# Tuning an antibody Fv against a Caulobacteraceae response regulator

The starting design was an antibody Fv set against a response regulator from Caulobacteraceae, possibly just one domain of that protein. All structures and binding outcomes here came from computational prediction, and none was measured.

Target: MNSRGRVLIAEDQALIAALIEATLDEEGYLVTTVHSGADAIAALGGSAPPFDVLVTDIRMEPGPDGWTVATAAREARPEIAVVYMTGDSMAAWRARGVAGSVLLAKPFVPEQVLAAIAGLLEGRADP

Starting Fv: VH: EVQLQQSGAELVRPGALVKLSCKASGFTIRVFFMHWVKQRPEQGLEWIGRIEPRSGDTIYDPKFQGKASITADTSSNTAYLQLSSLTSEDTAVYYCARAIFSYNTEVLDYWGQGTSVTVSS VL: DIQMTQSPASLSVSVGETVTITCRASENINYSLAWYQQKQGKSPQLLVYAADLLADGVPSRFSGSGSGTQYSLKINSLQSEDFGNYYCQHGSFNSPWTFGGGTKLEIK

Binder residues carry H: or L: for the heavy or light chain, and target residues have no prefix. Numbering runs sequentially along each chain.

The heavy chain made most of the contacts. H:Arg30 and H:Arg54 faced an acidic patch formed by Glu26, Glu27 and Glu111, while H:Val31, H:Phe32 and H:Phe101 lay along the helix running from Glu111 to Glu122. H:Tyr103 paired its backbone with the strand carrying Leu103 and Ala105. The light chain met Met90, Trp93 and Arg94 through CDR-L2, and Val109 and Gln112 through CDR-L3.

Each variant was made from the baseline, meaning the best design up to that point, and compared with it.

## 1. H:Phe33 in CDR-H1

The predicted outcome of tyrosine in place of H:Phe33 was a loss of binding. The phenylalanine had no consistent contact with the target, and the variant could not be positioned reliably, so the contacts did not explain why an added hydroxyl hurt. The starting design remained the baseline.

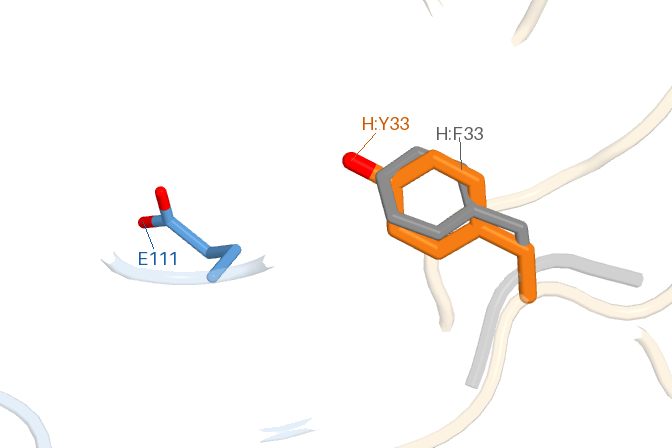
Tyrosine in place of H:Phe33 near Glu111, with the old side chain gray, the new one orange and the target blue. Here and below, any dashes link polar atoms that lie close in one sampled model; some don't hold up in repeat predictions, and the text doesn't count them.

## 2. H:Glu52 in CDR-H2

For glutamine in place of H:Glu52, predicted binding was much higher. The glutamate had rested against Glu111, putting like charges close together. Glutamine has nearly the same shape but is neutral, so it kept the packing and presumably relieved the repulsion. Elsewhere, H:Asn104 gained contact with Ala105, and L:Tyr31 with Arg94. This variant became the baseline.

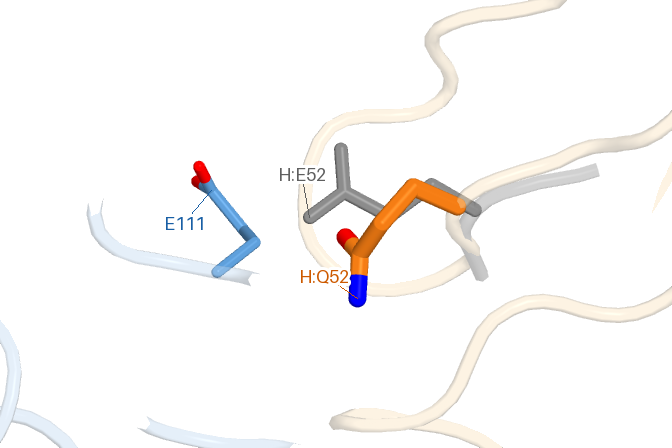
Glutamine in place of H:Glu52, shown with Glu111.

## 3. H:Arg54, H:Asn104, L:Asn30 and L:Phe93

With lysine in place of both H:Arg54 and H:Asn104, threonine in place of L:Asn30 and leucine in place of L:Phe93, the binder was predicted to grip far worse. No dependable binding arrangement emerged.

H:Arg54 had formed salt bridges with Glu26, Glu27 and Glu111. Lysine keeps the charge but lacks the broad guanidinium group that can engage several carboxylates, making this substitution a plausible suspect. However, contacts with Ala105 (H:Asn104), Val109 and Gln112 (L:Phe93) and, faintly, Met90 (L:Asn30) were also at stake, so no single cause could be assigned. The variant was dropped.

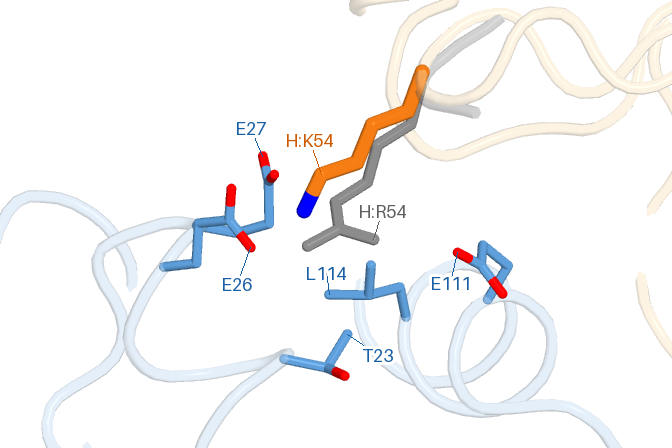
Lysine in place of H:Arg54, overlaid on the earlier pose, with Glu26, Glu27, Glu111 and Leu114.

## 4. H:Val31 in CDR-H1

Given tryptophan in place of H:Val31, the binder was expected to bind far worse. Valine had sat against Glu27 and Leu114, where two target helices meet, and the variant found no convincing placement. A large, rigid indole probably could not fit there. Valine was kept.

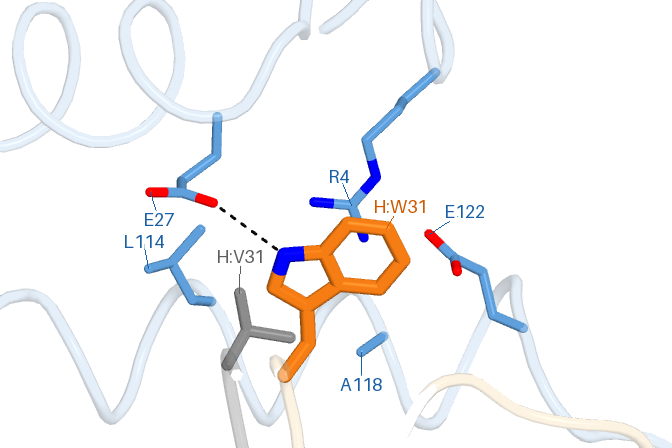
Tryptophan in place of H:Val31, with Arg4, Glu27, Leu114, Ala118 and Glu122.

## 5. H:Phe32 in CDR-H1

When the binder took on lysine in place of H:Phe32, the predicted result was weaker binding. The ring had covered Ala118 and Gly119, whose minimal side chains leave a flat stretch of helix. Lysine gave that up for a salt bridge with Glu122, which apparently did not repay the lost packing. The baseline stood.

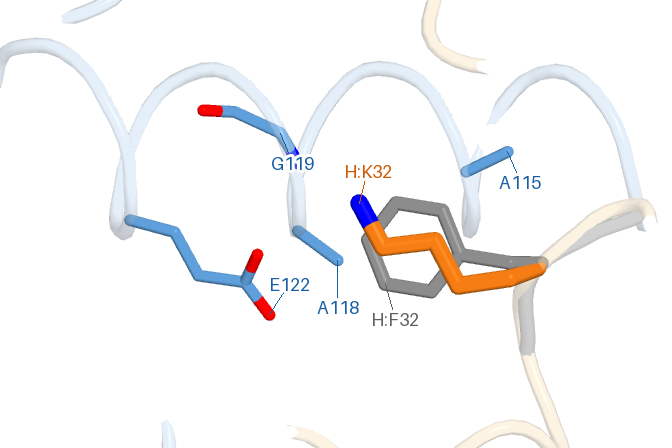
Lysine in place of H:Phe32, with Ala115, Ala118, Gly119 and Glu122.

## 6. L:Tyr31 in CDR-L1

The computed outcome of aspartate in place of L:Tyr31 was no real change in binding. Tyrosine had leaned on Met90 and Arg94, whereas aspartate formed a salt bridge with Arg94. The two kinds of contact seemed to be worth about the same, and the baseline kept its tyrosine.

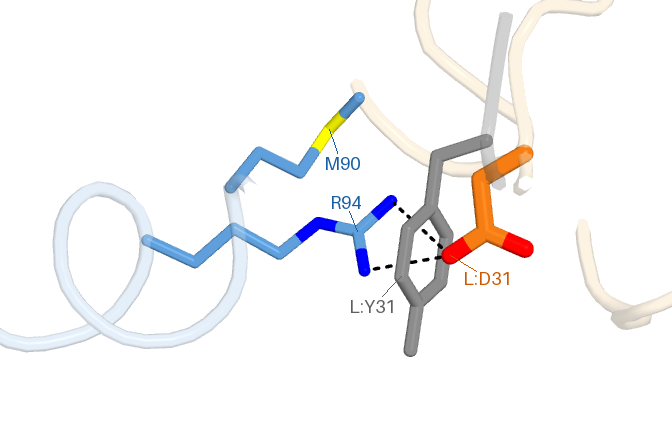
Aspartate in place of L:Tyr31, with Met90 and Arg94.

## 7. H:Val31 in CDR-H1

For leucine in place of H:Val31, modelled binding was much lower. Leucine still touched Glu27, but lost Leu114 and met Arg4 and Ala118 instead. Its longer, branched side chain may have been unable to settle where valine did, pushing nonpolar bulk toward charged residues. It was not carried forward.

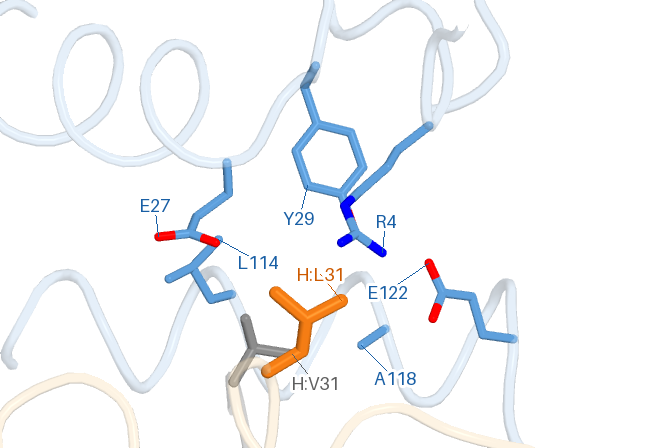
Leucine in place of H:Val31, with Arg4, Glu27, Leu114 and Ala118.

## 8. H:Gly26 in CDR-H1

With glutamine in place of H:Gly26, the binder was predicted to grip about the same. Glycine had only grazed Glu122, and glutamine made no lasting contact, as might be expected at the rim of the interface. The baseline was unchanged.

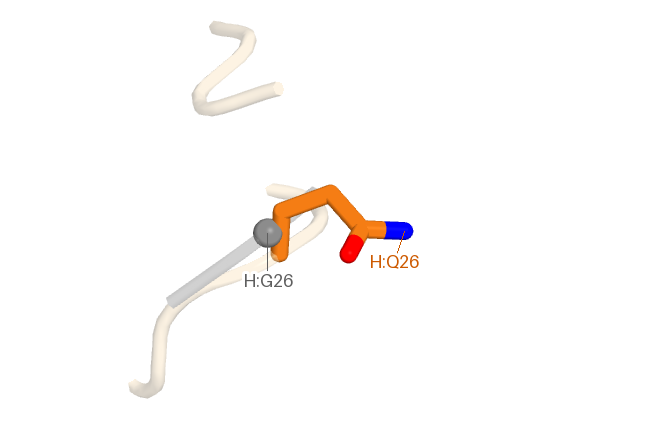
Glutamine in place of H:Gly26, with no target residue near enough to be drawn.

## 9. H:Phe32, H:Arg54, L:Asp52 and L:Phe93

Given serine in place of both H:Phe32 and H:Arg54, glutamate in place of L:Asp52 and leucine in place of L:Phe93, the binder was expected to bind far worse. Its position on the target became uncertain.

The serines removed both the ring over Ala118 and Gly119 and the positive charge at the acidic patch. The light-chain substitutions altered the residues that paired with Arg94 and packed against Val109 and Gln112. The serines looked the more drastic, but the effects could not be separated. None was kept.

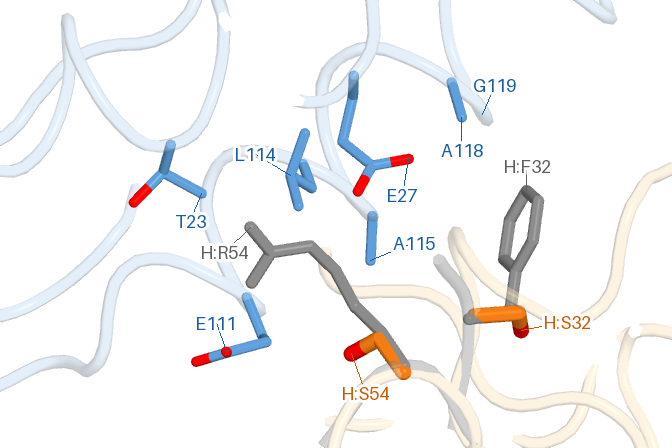
Serine in place of H:Arg54 and H:Phe32, overlaid on the earlier pose, with Glu27, Glu111, Ala118 and Gly119.

## 10. L:Phe93 in CDR-L3

When the binder took on glutamine in place of L:Phe93, predicted binding was essentially unchanged. Glutamine stayed against Gln112 but lost Val109, and H:Asn104 came away from Ala105. This suggested that an aromatic ring was not essential here. With nothing gained, phenylalanine stayed.

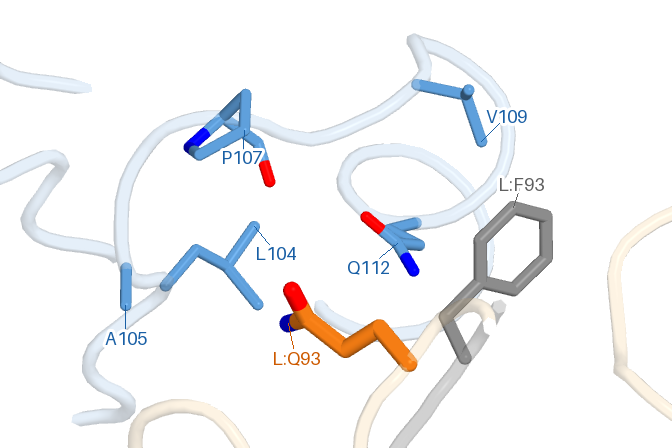
Glutamine in place of L:Phe93, with Ala105, Val109 and Gln112.

## 11. H:Phe32 in CDR-H1

The predicted outcome of valine in place of H:Phe32 was a loss of binding. Where the ring had covered Ala118 and Gly119, valine merely brushed Ala115 and Ala118. H:Arg30 gained a salt bridge with Glu26 and H:Ile100 reached Gly119, while H:Asn104 lost Ala105. Taken with the lysine result, this suggested that the site needed a broad, flat side chain, and that being hydrophobic was not enough. The baseline held.

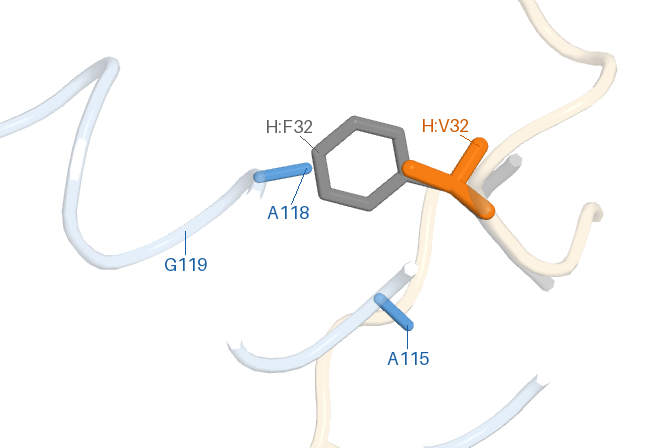
Valine in place of H:Phe32, with Ala115, Ala118 and Gly119.

## 12. H:Arg30 in CDR-H1

For glutamate in place of H:Arg30, computed binding was much lower, and no trustworthy pose was found. Arginine had lain against Glu27 and formed a salt bridge with it. Reversing the charge probably turned that attraction into repulsion, so arginine was retained.

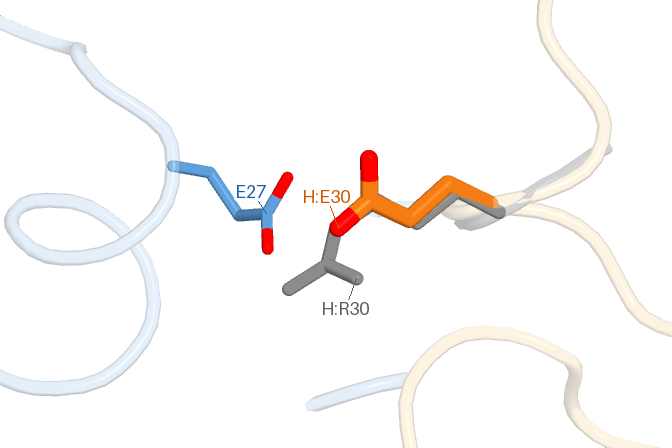
Glutamate in place of H:Arg30, shown with Glu27.

## 13. H:Phe33 in CDR-H1

With tyrosine in place of H:Phe33, the binder was predicted to grip better. In this baseline the phenylalanine already packed against Glu111 and Gln112, and tyrosine extended the contact to Ala115.

The same substitution had been unfavorable in variant 1, and the only difference in background was glutamine in place of H:Glu52. Removing that charge may have let the ring settle against the helix, where extra reach became useful. This variant became the baseline.

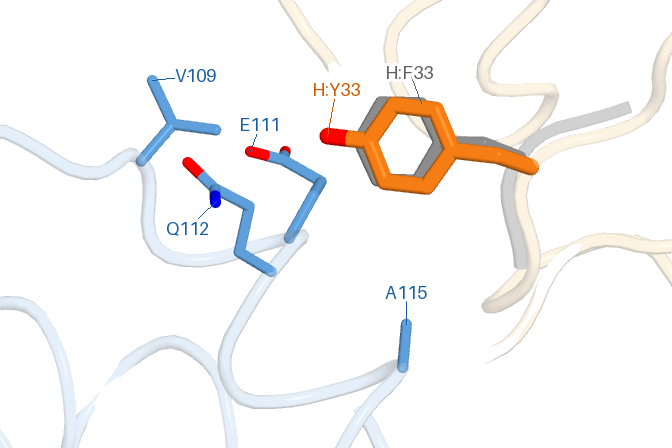
Tyrosine in place of H:Phe33, with Glu111, Gln112 and Ala115.

## 14. H:Ser55 in CDR-H2

Given arginine in place of H:Ser55, the binder was expected to bind no differently. Serine had hardly reached Glu111, whereas arginine packed against it and formed a salt bridge. Glu111 was already paired with H:Arg54, so another positive partner may have added little. Serine stayed.

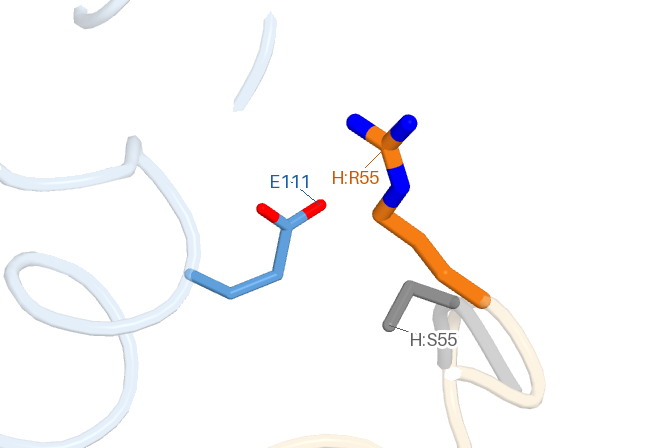
Arginine in place of H:Ser55, shown with Glu111.

## 15. H:Val31, H:Ser102, L:Tyr31 and L:Trp97

When the binder took on lysine in place of H:Val31, isoleucine in place of both H:Ser102 and L:Trp97, and aspartate in place of L:Tyr31, the predicted result was improved binding.

H:Lys31 gave up valine's contact with Glu27 but packed along Tyr29, Leu114 and Ala118. It also hydrogen-bonded to Tyr29, made a backbone hydrogen bond with Ala115 and formed a salt bridge with Glu122. A slim, flexible chain with a charged tip may have suited this site in a way that leucine and tryptophan did not.

L:Asp31 paired with Arg94, as it had without benefit in variant 6. H:Ile102 only skimmed Leu103, and L:Ile97 made no stable contact, like the residues they replaced. Elsewhere, H:Thr28 gained hydrogen bonds to Glu122, H:Val2 met Gly123, and H:Arg54 lost Leu114. The lysine showed the richest new contacts, but it was never tested alone, so the gain belonged to the set. All four substitutions entered the baseline.

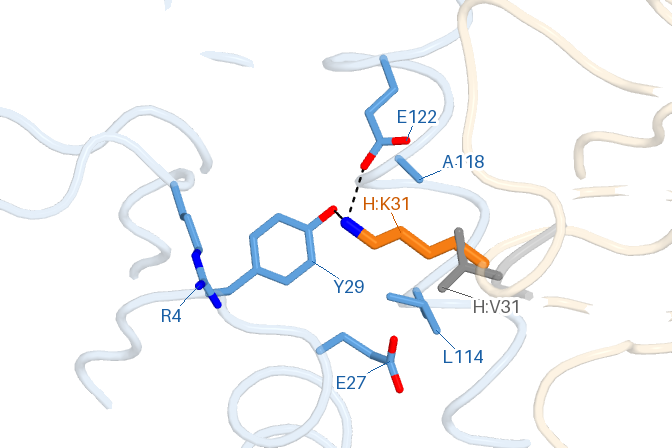
Lysine in place of H:Val31, with Glu27, Tyr29, Leu114, Ala118 and Glu122.

## 16. H:Tyr103 in CDR-H3

The modelled outcome of glutamate in place of H:Tyr103 was a large loss of binding. Tyrosine had packed among Thr86, Asp88, Ser89, Met90, Leu103 and Ala105, hydrogen-bonded to the backbone of Asp88, and paired its own backbone with Leu103 and Ala105.

Glutamate instead lay against Trp93 and bonded to the backbone of Gly100, and the backbone pairing slid to Ser101 and Leu103. H:Lys31 also lost its packing on Tyr29. The ring had probably anchored the loop in a pocket that a smaller, charged side chain could not fill. Tyrosine was kept.

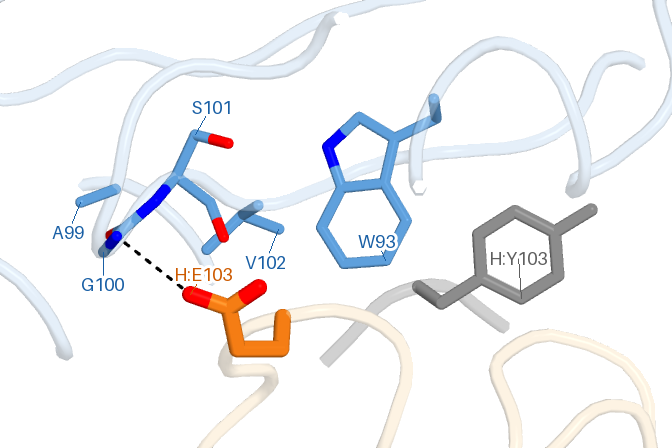
Glutamate in place of H:Tyr103, with the old binder overlaid on the new pose, near Trp93, Gly100 and Ser101.

## 17. H:Gly26, H:Arg98, L:Asp52 and L:Asp56

For tyrosine in place of H:Gly26, histidine in place of H:Arg98, glutamine in place of L:Asp52 and leucine in place of L:Asp56, predicted binding was much lower.

The Fv shifted, and none of the new residues held a consistent contact. H:Arg98's hydrogen bond to the Gly123 backbone and L:Asp52's salt bridge with Arg94 disappeared, as did the faint contacts of H:Gly26 with Glu122 and of L:Asp56 with Ala125 and Asp126. Links from H:Thr28 to Glu122, H:Lys31 to Tyr29 and L:Ala50 to Arg94 also suffered. The cause could not be pinned on one substitution, and the baseline stood.

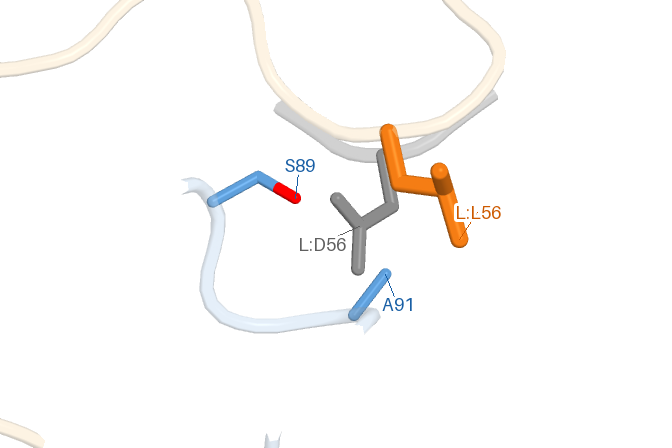
Leucine in place of L:Asp56, with the old binder overlaid on the new pose, near Ser89 and Ala91.

## The best design and what this target wants

Variant 15 was the overall best, with a confidently modelled interface and predicted binding far better than at the start. Its new residues were H:Lys31, H:Tyr33, H:Gln52, H:Ile102, L:Asp31 and L:Ile97.

Final Fv: VH: EVQLQQSGAELVRPGALVKLSCKASGFTIRKFYMHWVKQRPEQGLEWIGRIQPRSGDTIYDPKFQGKASITADTSSNTAYLQLSSLTSEDTAVYYCARAIFIYNTEVLDYWGQGTSVTVSS VL: DIQMTQSPASLSVSVGETVTITCRASENINDSLAWYQQKQGKSPQLLVYAADLLADGVPSRFSGSGSGTQYSLKINSLQSEDFGNYYCQHGSFNSPITFGGGTKLEIK

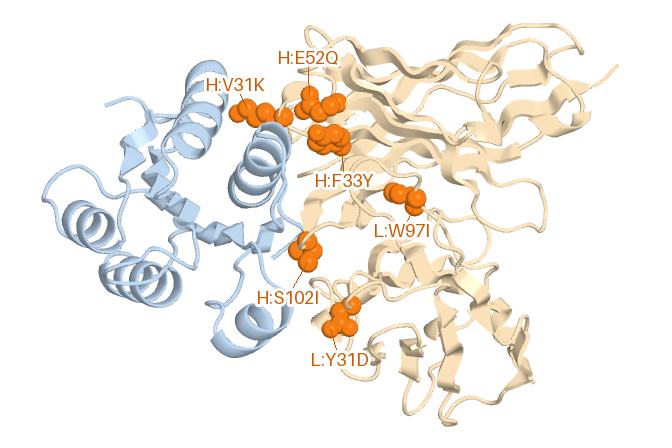
The whole final complex, with the target pale blue, the binder pale orange and side chains that differ from the start as orange spheres.

The predictions favored positive or neutral residues facing Glu26, Glu27 and Glu111: arginine at H:30, glutamine at H:52 and arginine at H:54, although the last was only ever replaced in combinations. They disfavored glutamate at H:30 or H:52, and an extra arginine at H:55 added nothing.

They also favored aromatic rings, with H:Tyr103 beside the Leu103 strand, H:Phe32 over Ala118 and Gly119, and H:Tyr33 against Glu111 once H:Gln52 was present. The smaller or charged replacements tried at H:32 and H:103 all lowered predicted binding. At H:31, valine was tolerated and a lysine reaching Glu122 belonged to the best combination, while leucine and tryptophan were the ones to avoid.

On the light chain, the best model met Arg94 with aspartates at L:31 and L:52, though tyrosine served about as well at L:31. Glutamine was tolerated at L:93 and at H:26. Overall, the predictions favored keeping the aromatic anchors and removing like-charge contacts over simply adding salt bridges.